# Design review: a minibinder against the acetolactate synthase small subunit

The target is the acetolactate synthase small subunit from Bacillota.

Target sequence: MTIATVSDDETFEQIKKQLNRMIEVIKVIDFTDVFVRMKEILYIKVFNCSRADKAELFQIAETFKAKVIDYGKDSLLLEFVQTAIKNDAVVKLIKEEFHRIEVVRGGSVGIESISMMER

Starting binder, 66 residues: MSEAEKKRREAEKKGLAMLRASIRAAMEAKSKEEKKEIMREHNRRAEELARENPGYPGFPANDPDQ

Every structure and every effect on binding described here is predicted by computation, not measured.

## Round 1: N62L

Binder loop residue N62 rests against target F64 and K65, hydrogen-bonds to Q82, and shares a backbone hydrogen bond with T63. Leucine is predicted to be harmless but no help, so the starting design remains the reference, the best design so far.

L62 lies against target T63 and F64 without either hydrogen bond, and nearby contacts shift from binder P57 and F59 to P60. New packing may offset the lost polar contacts.

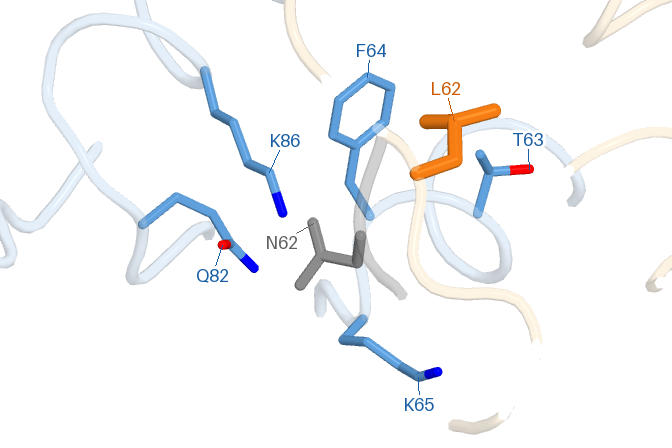
N62L beside target T63, F64, K65, Q82 and K86, with the old side chain gray, the new one orange and target residues blue. Only one of the repeated predictions is pictured each time, with dashes for its possible hydrogen bonds; the text counts only contacts that most of the models share.

## Round 2: M27A

M27, on the binder's first helix, reaches across target A55, E56 and Q59. With alanine, predicted affinity is much lower.

A27 touches only target Q59, and binder L19 loses target L93. The long, flexible methionine probably covers a stretch of the target helix that a methyl group cannot span.

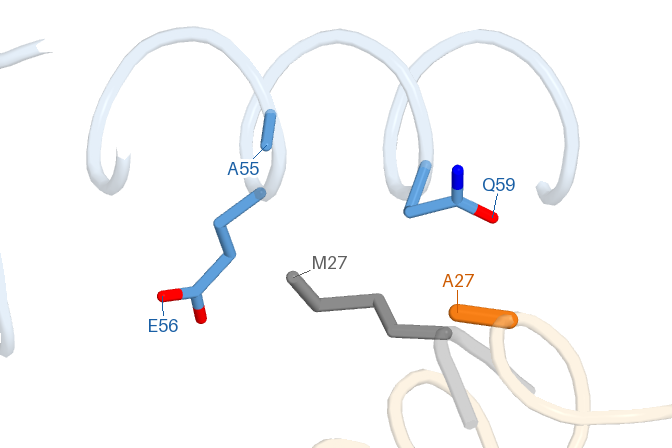
M27A with target A55, E56 and Q59.

## Round 3: P60F

In the binder's loop, P60 only grazes target F64 and K86. Phenylalanine is computed to be favorable, and P60F becomes the reference.

F60 makes equally little contact, so its own packing does not explain the gain. Elsewhere, binder L16 reaches target E96, binder I23 reaches target L93, and binder N62 hydrogen-bonds to the backbone of target F64. Removing the proline may let the binder settle differently.

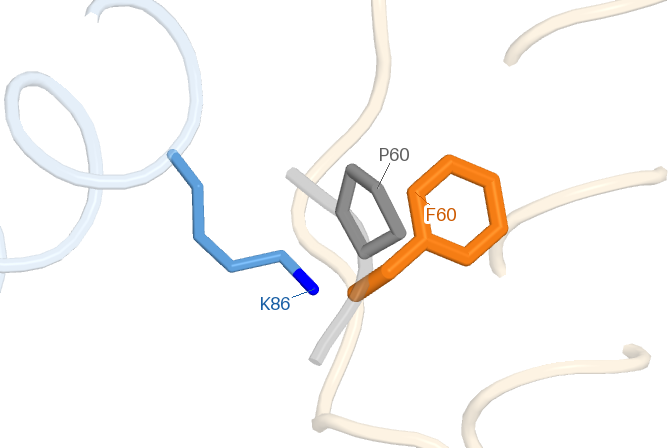
P60F near target K86.

## Round 4: A61V

The next binder residue, A61, has only marginal contact with target T63, F64 and K86. The change to valine is predicted to be helpful, making P60F+A61V the reference.

V61 sits against target T63 and F64, while binder I23 trades target L93 for T63. Binder N62 loses its hydrogen bonds to the target backbone, but the added nonpolar packing appears to outweigh that cost.

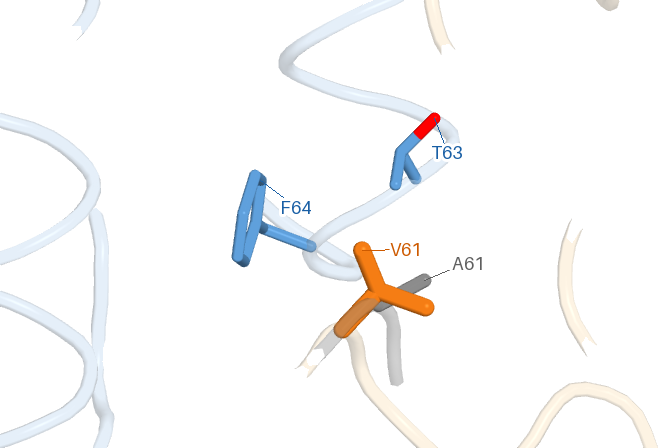
A61V against target T63 and F64.

## Round 5: N62A

Binder N62 now contacts target F64 and K65 and hydrogen-bonds to Q82. Alanine leaves predicted affinity about the same and is not carried forward.

A62 keeps the packing and recovers the backbone bond to target T63, while binder D63 gains one to target K65. These may compensate for the missing side-chain hydrogen bond.

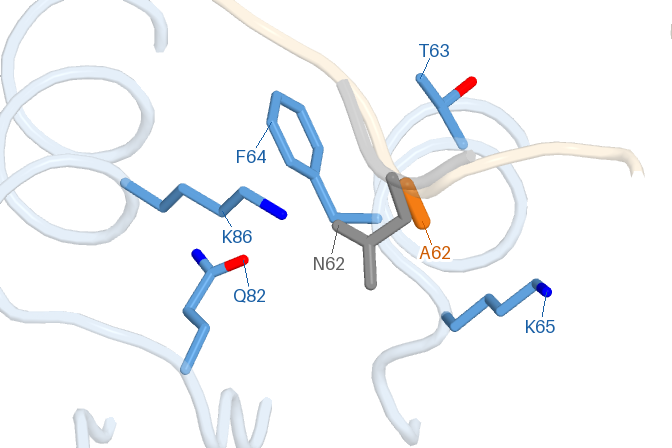
N62A among target T63, F64, K65, Q82 and K86.

## Round 6: E12S

On the binder's first helix, E12 lies along target K92 and forms a salt bridge with it. Serine is computed to be unfavorable.

S12 makes no lasting contact with the target. Short and neutral, it cannot replace the charge pair, whose loss is the likely cause.

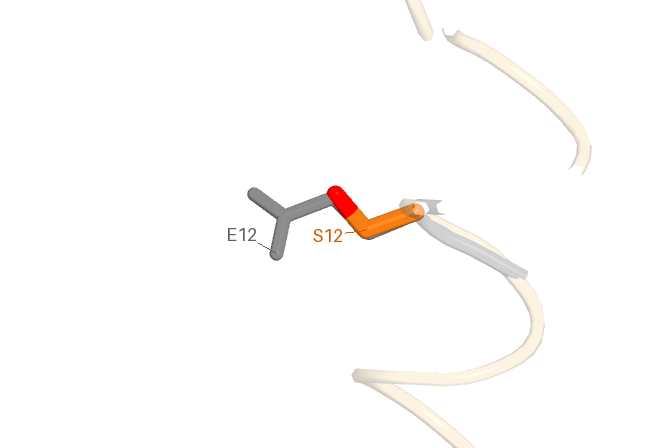
E12S, with the old binder superimposed on the new pose and no target residue near enough to draw.

## Round 7: R24N

Binder R24, further along that helix, forms salt bridges with target E56 and E97. Predicted affinity is lower with asparagine.

N24 merely brushes target E56, and binder I23 loses target Q59. Linking these glutamates on separate target helices seems to depend on arginine's length and positive charge.

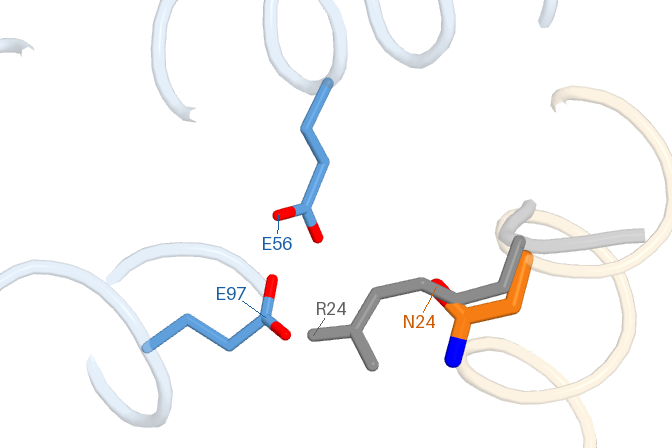
R24N with target E56 and E97.

## Round 8: A26G

A26, also on the binder's first helix, rests on target Q59. Replacing it with glycine is predicted to be harmful.

G26 hardly reaches that glutamine. The missing methyl contact may be responsible, and glycine's flexibility could also weaken the helix.

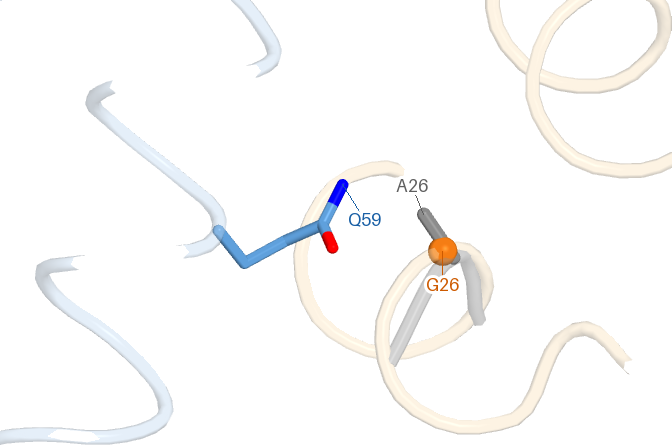
A26G next to target Q59.

## Round 9: K35N

From the binder's second helix, K35 hydrogen-bonds to target Q59 and forms a salt bridge with target E62. The change to asparagine is computed to be unfavorable.

N35 keeps the hydrogen bond but loses the salt bridge, which suggests that the charge pair is a substantial part of lysine's contribution.

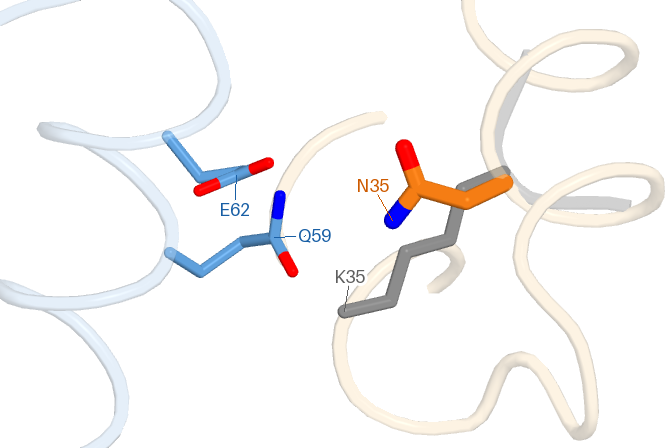
K35N facing target Q59 and E62.

## Round 10: M39Y

One turn later, binder M39 leans on target T63. Tyrosine gives lower predicted affinity than the reference.

Y39 keeps that contact and adds hydrogen bonds to target Q59 and T63, so the contacts do not explain the result. One possibility is that the new bonds fail to repay the cost of removing water from these polar groups.

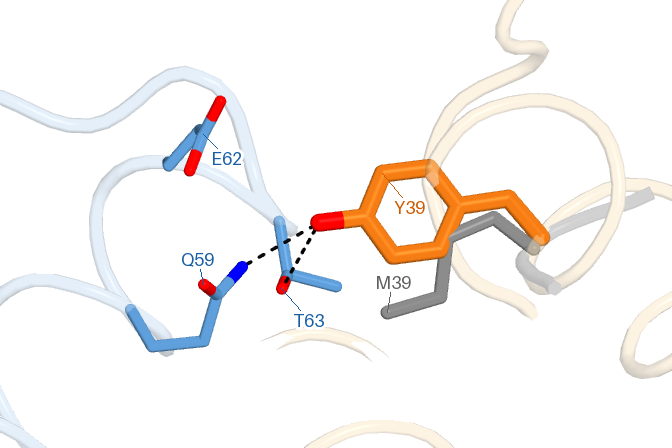
M39Y with target Q59, E62 and T63.

## Round 11: N62L

This round repeats the leucine change on P60F+A61V, where binder N62 touches target F64 and K65 and bonds to Q82. This time it is predicted to be harmful.

L62 contacts only target T63. Binder F60 settles against target F64, K86 and A89, but binder L16 loses target L93 and E96, and binder F59 loses target A89. The contrast with round 1 suggests that leucine's effect depends on its loop neighbors, and that here it disturbs the first helix's fit.

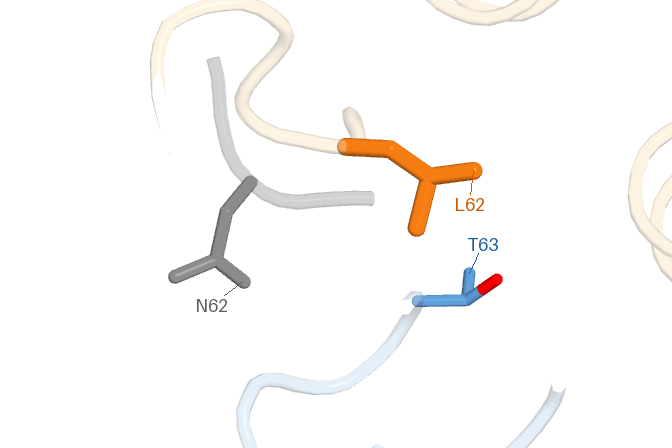
N62L near target T63, with the old binder superimposed on the new pose.

## Round 12: N62Y

Tyrosine next replaces the same binder asparagine, which meets target F64, K65 and Q82. The change is computed to be about neutral, and the reference stands.

Y62 lies against target T63 and K65 and forms a backbone bond with T63. Meanwhile, binder V61 loses target F64 and binder Q66 loses its bond to target K65, so gains and losses plausibly cancel.

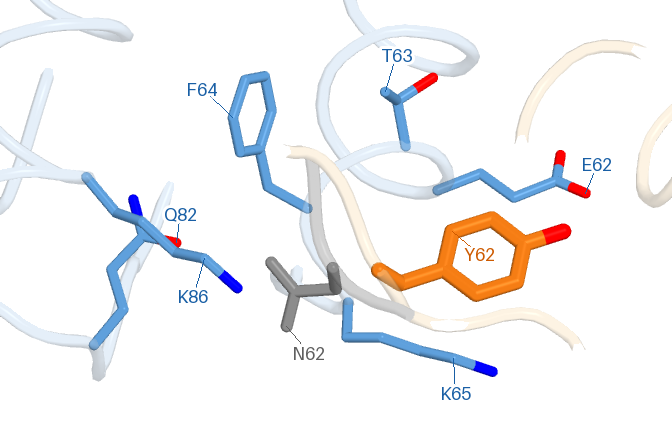
N62Y among target E62, T63, F64, K65, Q82 and K86.

## Round 13: E12D

Binder E12 offers target K92 both packing and a salt bridge. Shortening it to aspartate is predicted to be harmless, though it brings no gain and is not kept.

D12 retains the salt bridge without the packing. Set beside the serine result, this points to negative charge as the main requirement.

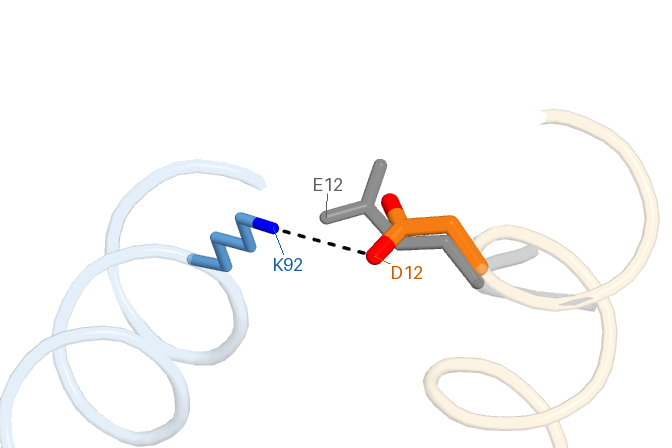
E12D opposite target K92.

## Round 14: R20Y

On the binder's first helix, R20 lies across target L93 and E97 and forms salt bridges with E96 and E97. Tyrosine is computed to be strongly unfavorable.

The variant cannot be placed reliably on the target, so its contacts are unknown. A rigid, neutral ring is presumably a poor substitute for a flexible cation beside these glutamates.

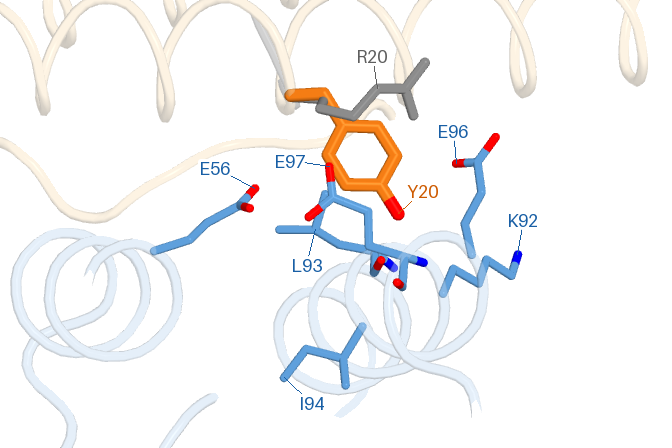
R20Y overlaid on the earlier design's pose, with target E56, K92, L93, I94, E96 and E97.

## Round 15: V61F

Binder loop residue V61 sits against target T63 and F64. Predicted affinity is far lower with phenylalanine.

No dependable model of the complex emerges. Since valine improves on alanine here, a reasonable inference is that the site has room for a small branched group but not an aromatic ring.

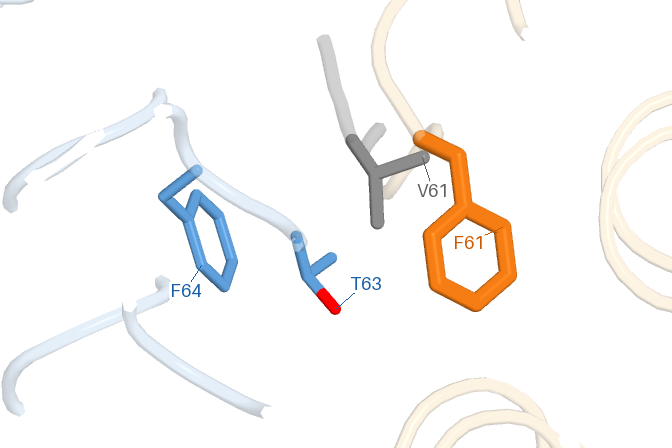
V61F beside target T63 and F64.

## Round 16: F60L

Binder F60 only skims target F64 and K86. With leucine, predicted affinity is essentially unchanged, and the reference keeps phenylalanine.

L60 stays just as peripheral. The ring appears dispensable, consistent with the idea that the gain in round 3 comes from replacing proline.

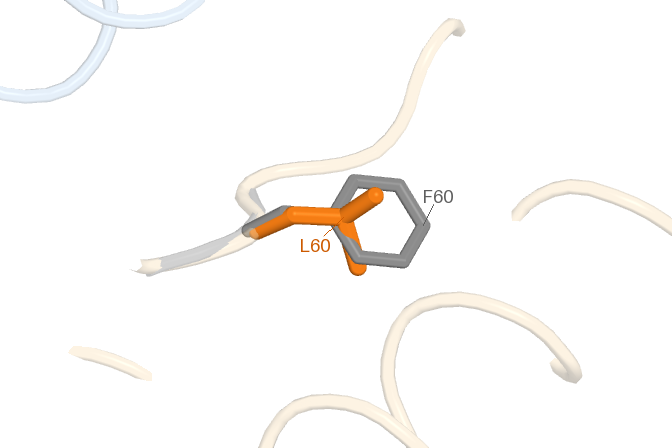
F60L, with no target residue close enough to show.

## Round 17: K35Y

This change puts tyrosine in place of binder K35, the partner of target Q59 and E62. It is predicted to be very harmful.

Y35 makes only glancing contact with target Q59, E62 and T63, and binder M39 comes away from target T63. Losing the hydrogen bond and neighboring packing as well as the salt bridge may explain why tyrosine costs more than asparagine.

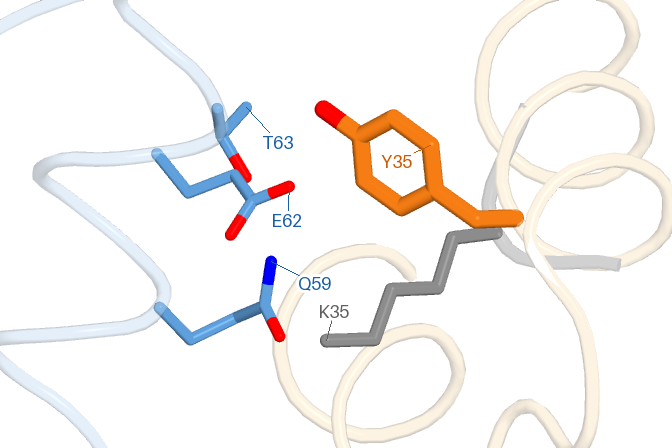
K35Y with target Q59, E62 and T63.

## Round 18: N62P

Binder N62, with its packing against target F64 and K65 and its hydrogen bond to Q82, is changed to proline. Predicted affinity is higher, and P60F+A61V+N62P becomes the reference.

P62 nestles against target F64, K65, Q82 and K86, and binder D63 gains a backbone hydrogen bond to target K65. That bond also appears with alanine, without a net gain, so proline's broader packing or its stiffening of the loop is the likelier reason.

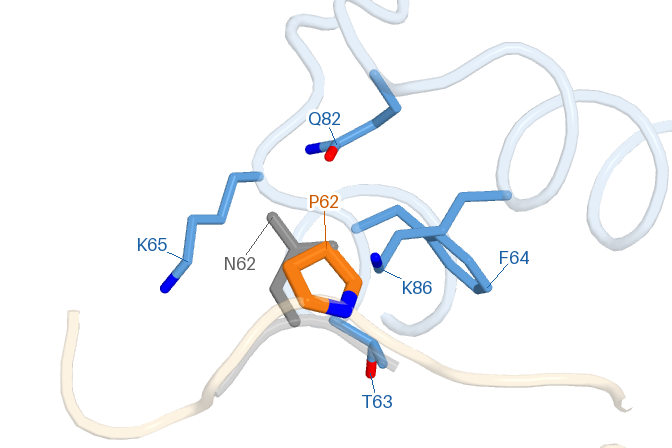
N62P among target T63, F64, K65, Q82 and K86.

## Round 19: V61Y

In the new reference, binder V61 still contacts target T63 and F64. The change to tyrosine is computed to be highly unfavorable.

The modelled placement is too uncertain to assign contacts. As with phenylalanine, the ring is probably too bulky for this position.

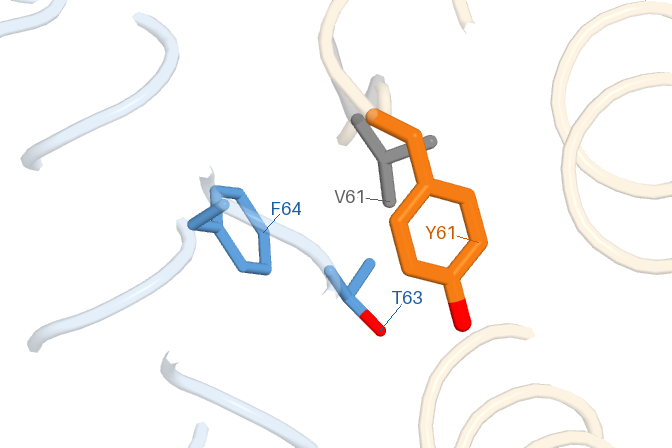
V61Y overlaid on the earlier design's pose, with target T63 and F64.

## The final design and what the predictions favor

The best design overall is P60F+A61V+N62P. Its predicted affinity is much higher than that of the starting binder, and its interface is modelled with confidence.

Final sequence: MSEAEKKRREAEKKGLAMLRASIRAAMEAKSKEEKKEIMREHNRRAEELARENPGYPGFFVPDPDQ

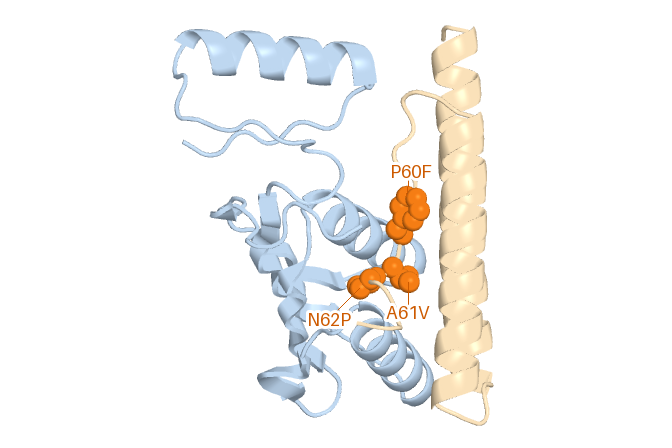
The whole final complex, with the target pale blue, the binder pale orange and the side chains of P60F+A61V+N62P as orange spheres.

The predictions favor a first helix that combines nonpolar packing with complementary charges. Binder L16, L19 and I23 cover the surface around target I60, F64 and L93, although no round tests them. Binder A26 is preferred to glycine beside target Q59, and position 27 favors a long side chain such as methionine.

Charge pairs appear to matter across the interface. The binder does best with an acid at position 12 for target K92, arginine at 20 for target E96 and E97, arginine at 24 for target E56 and E97, and lysine at 35 for target E62. Every neutral replacement tried at these positions lowers predicted affinity.

In the binder's loop, the predictions favor phenylalanine or leucine at 60, a compact valine at 61 and proline at 62. They argue against aromatic rings at binder position 61, tyrosine at 20, 35 or 39, and leucine at 62 once F60 and V61 are in place.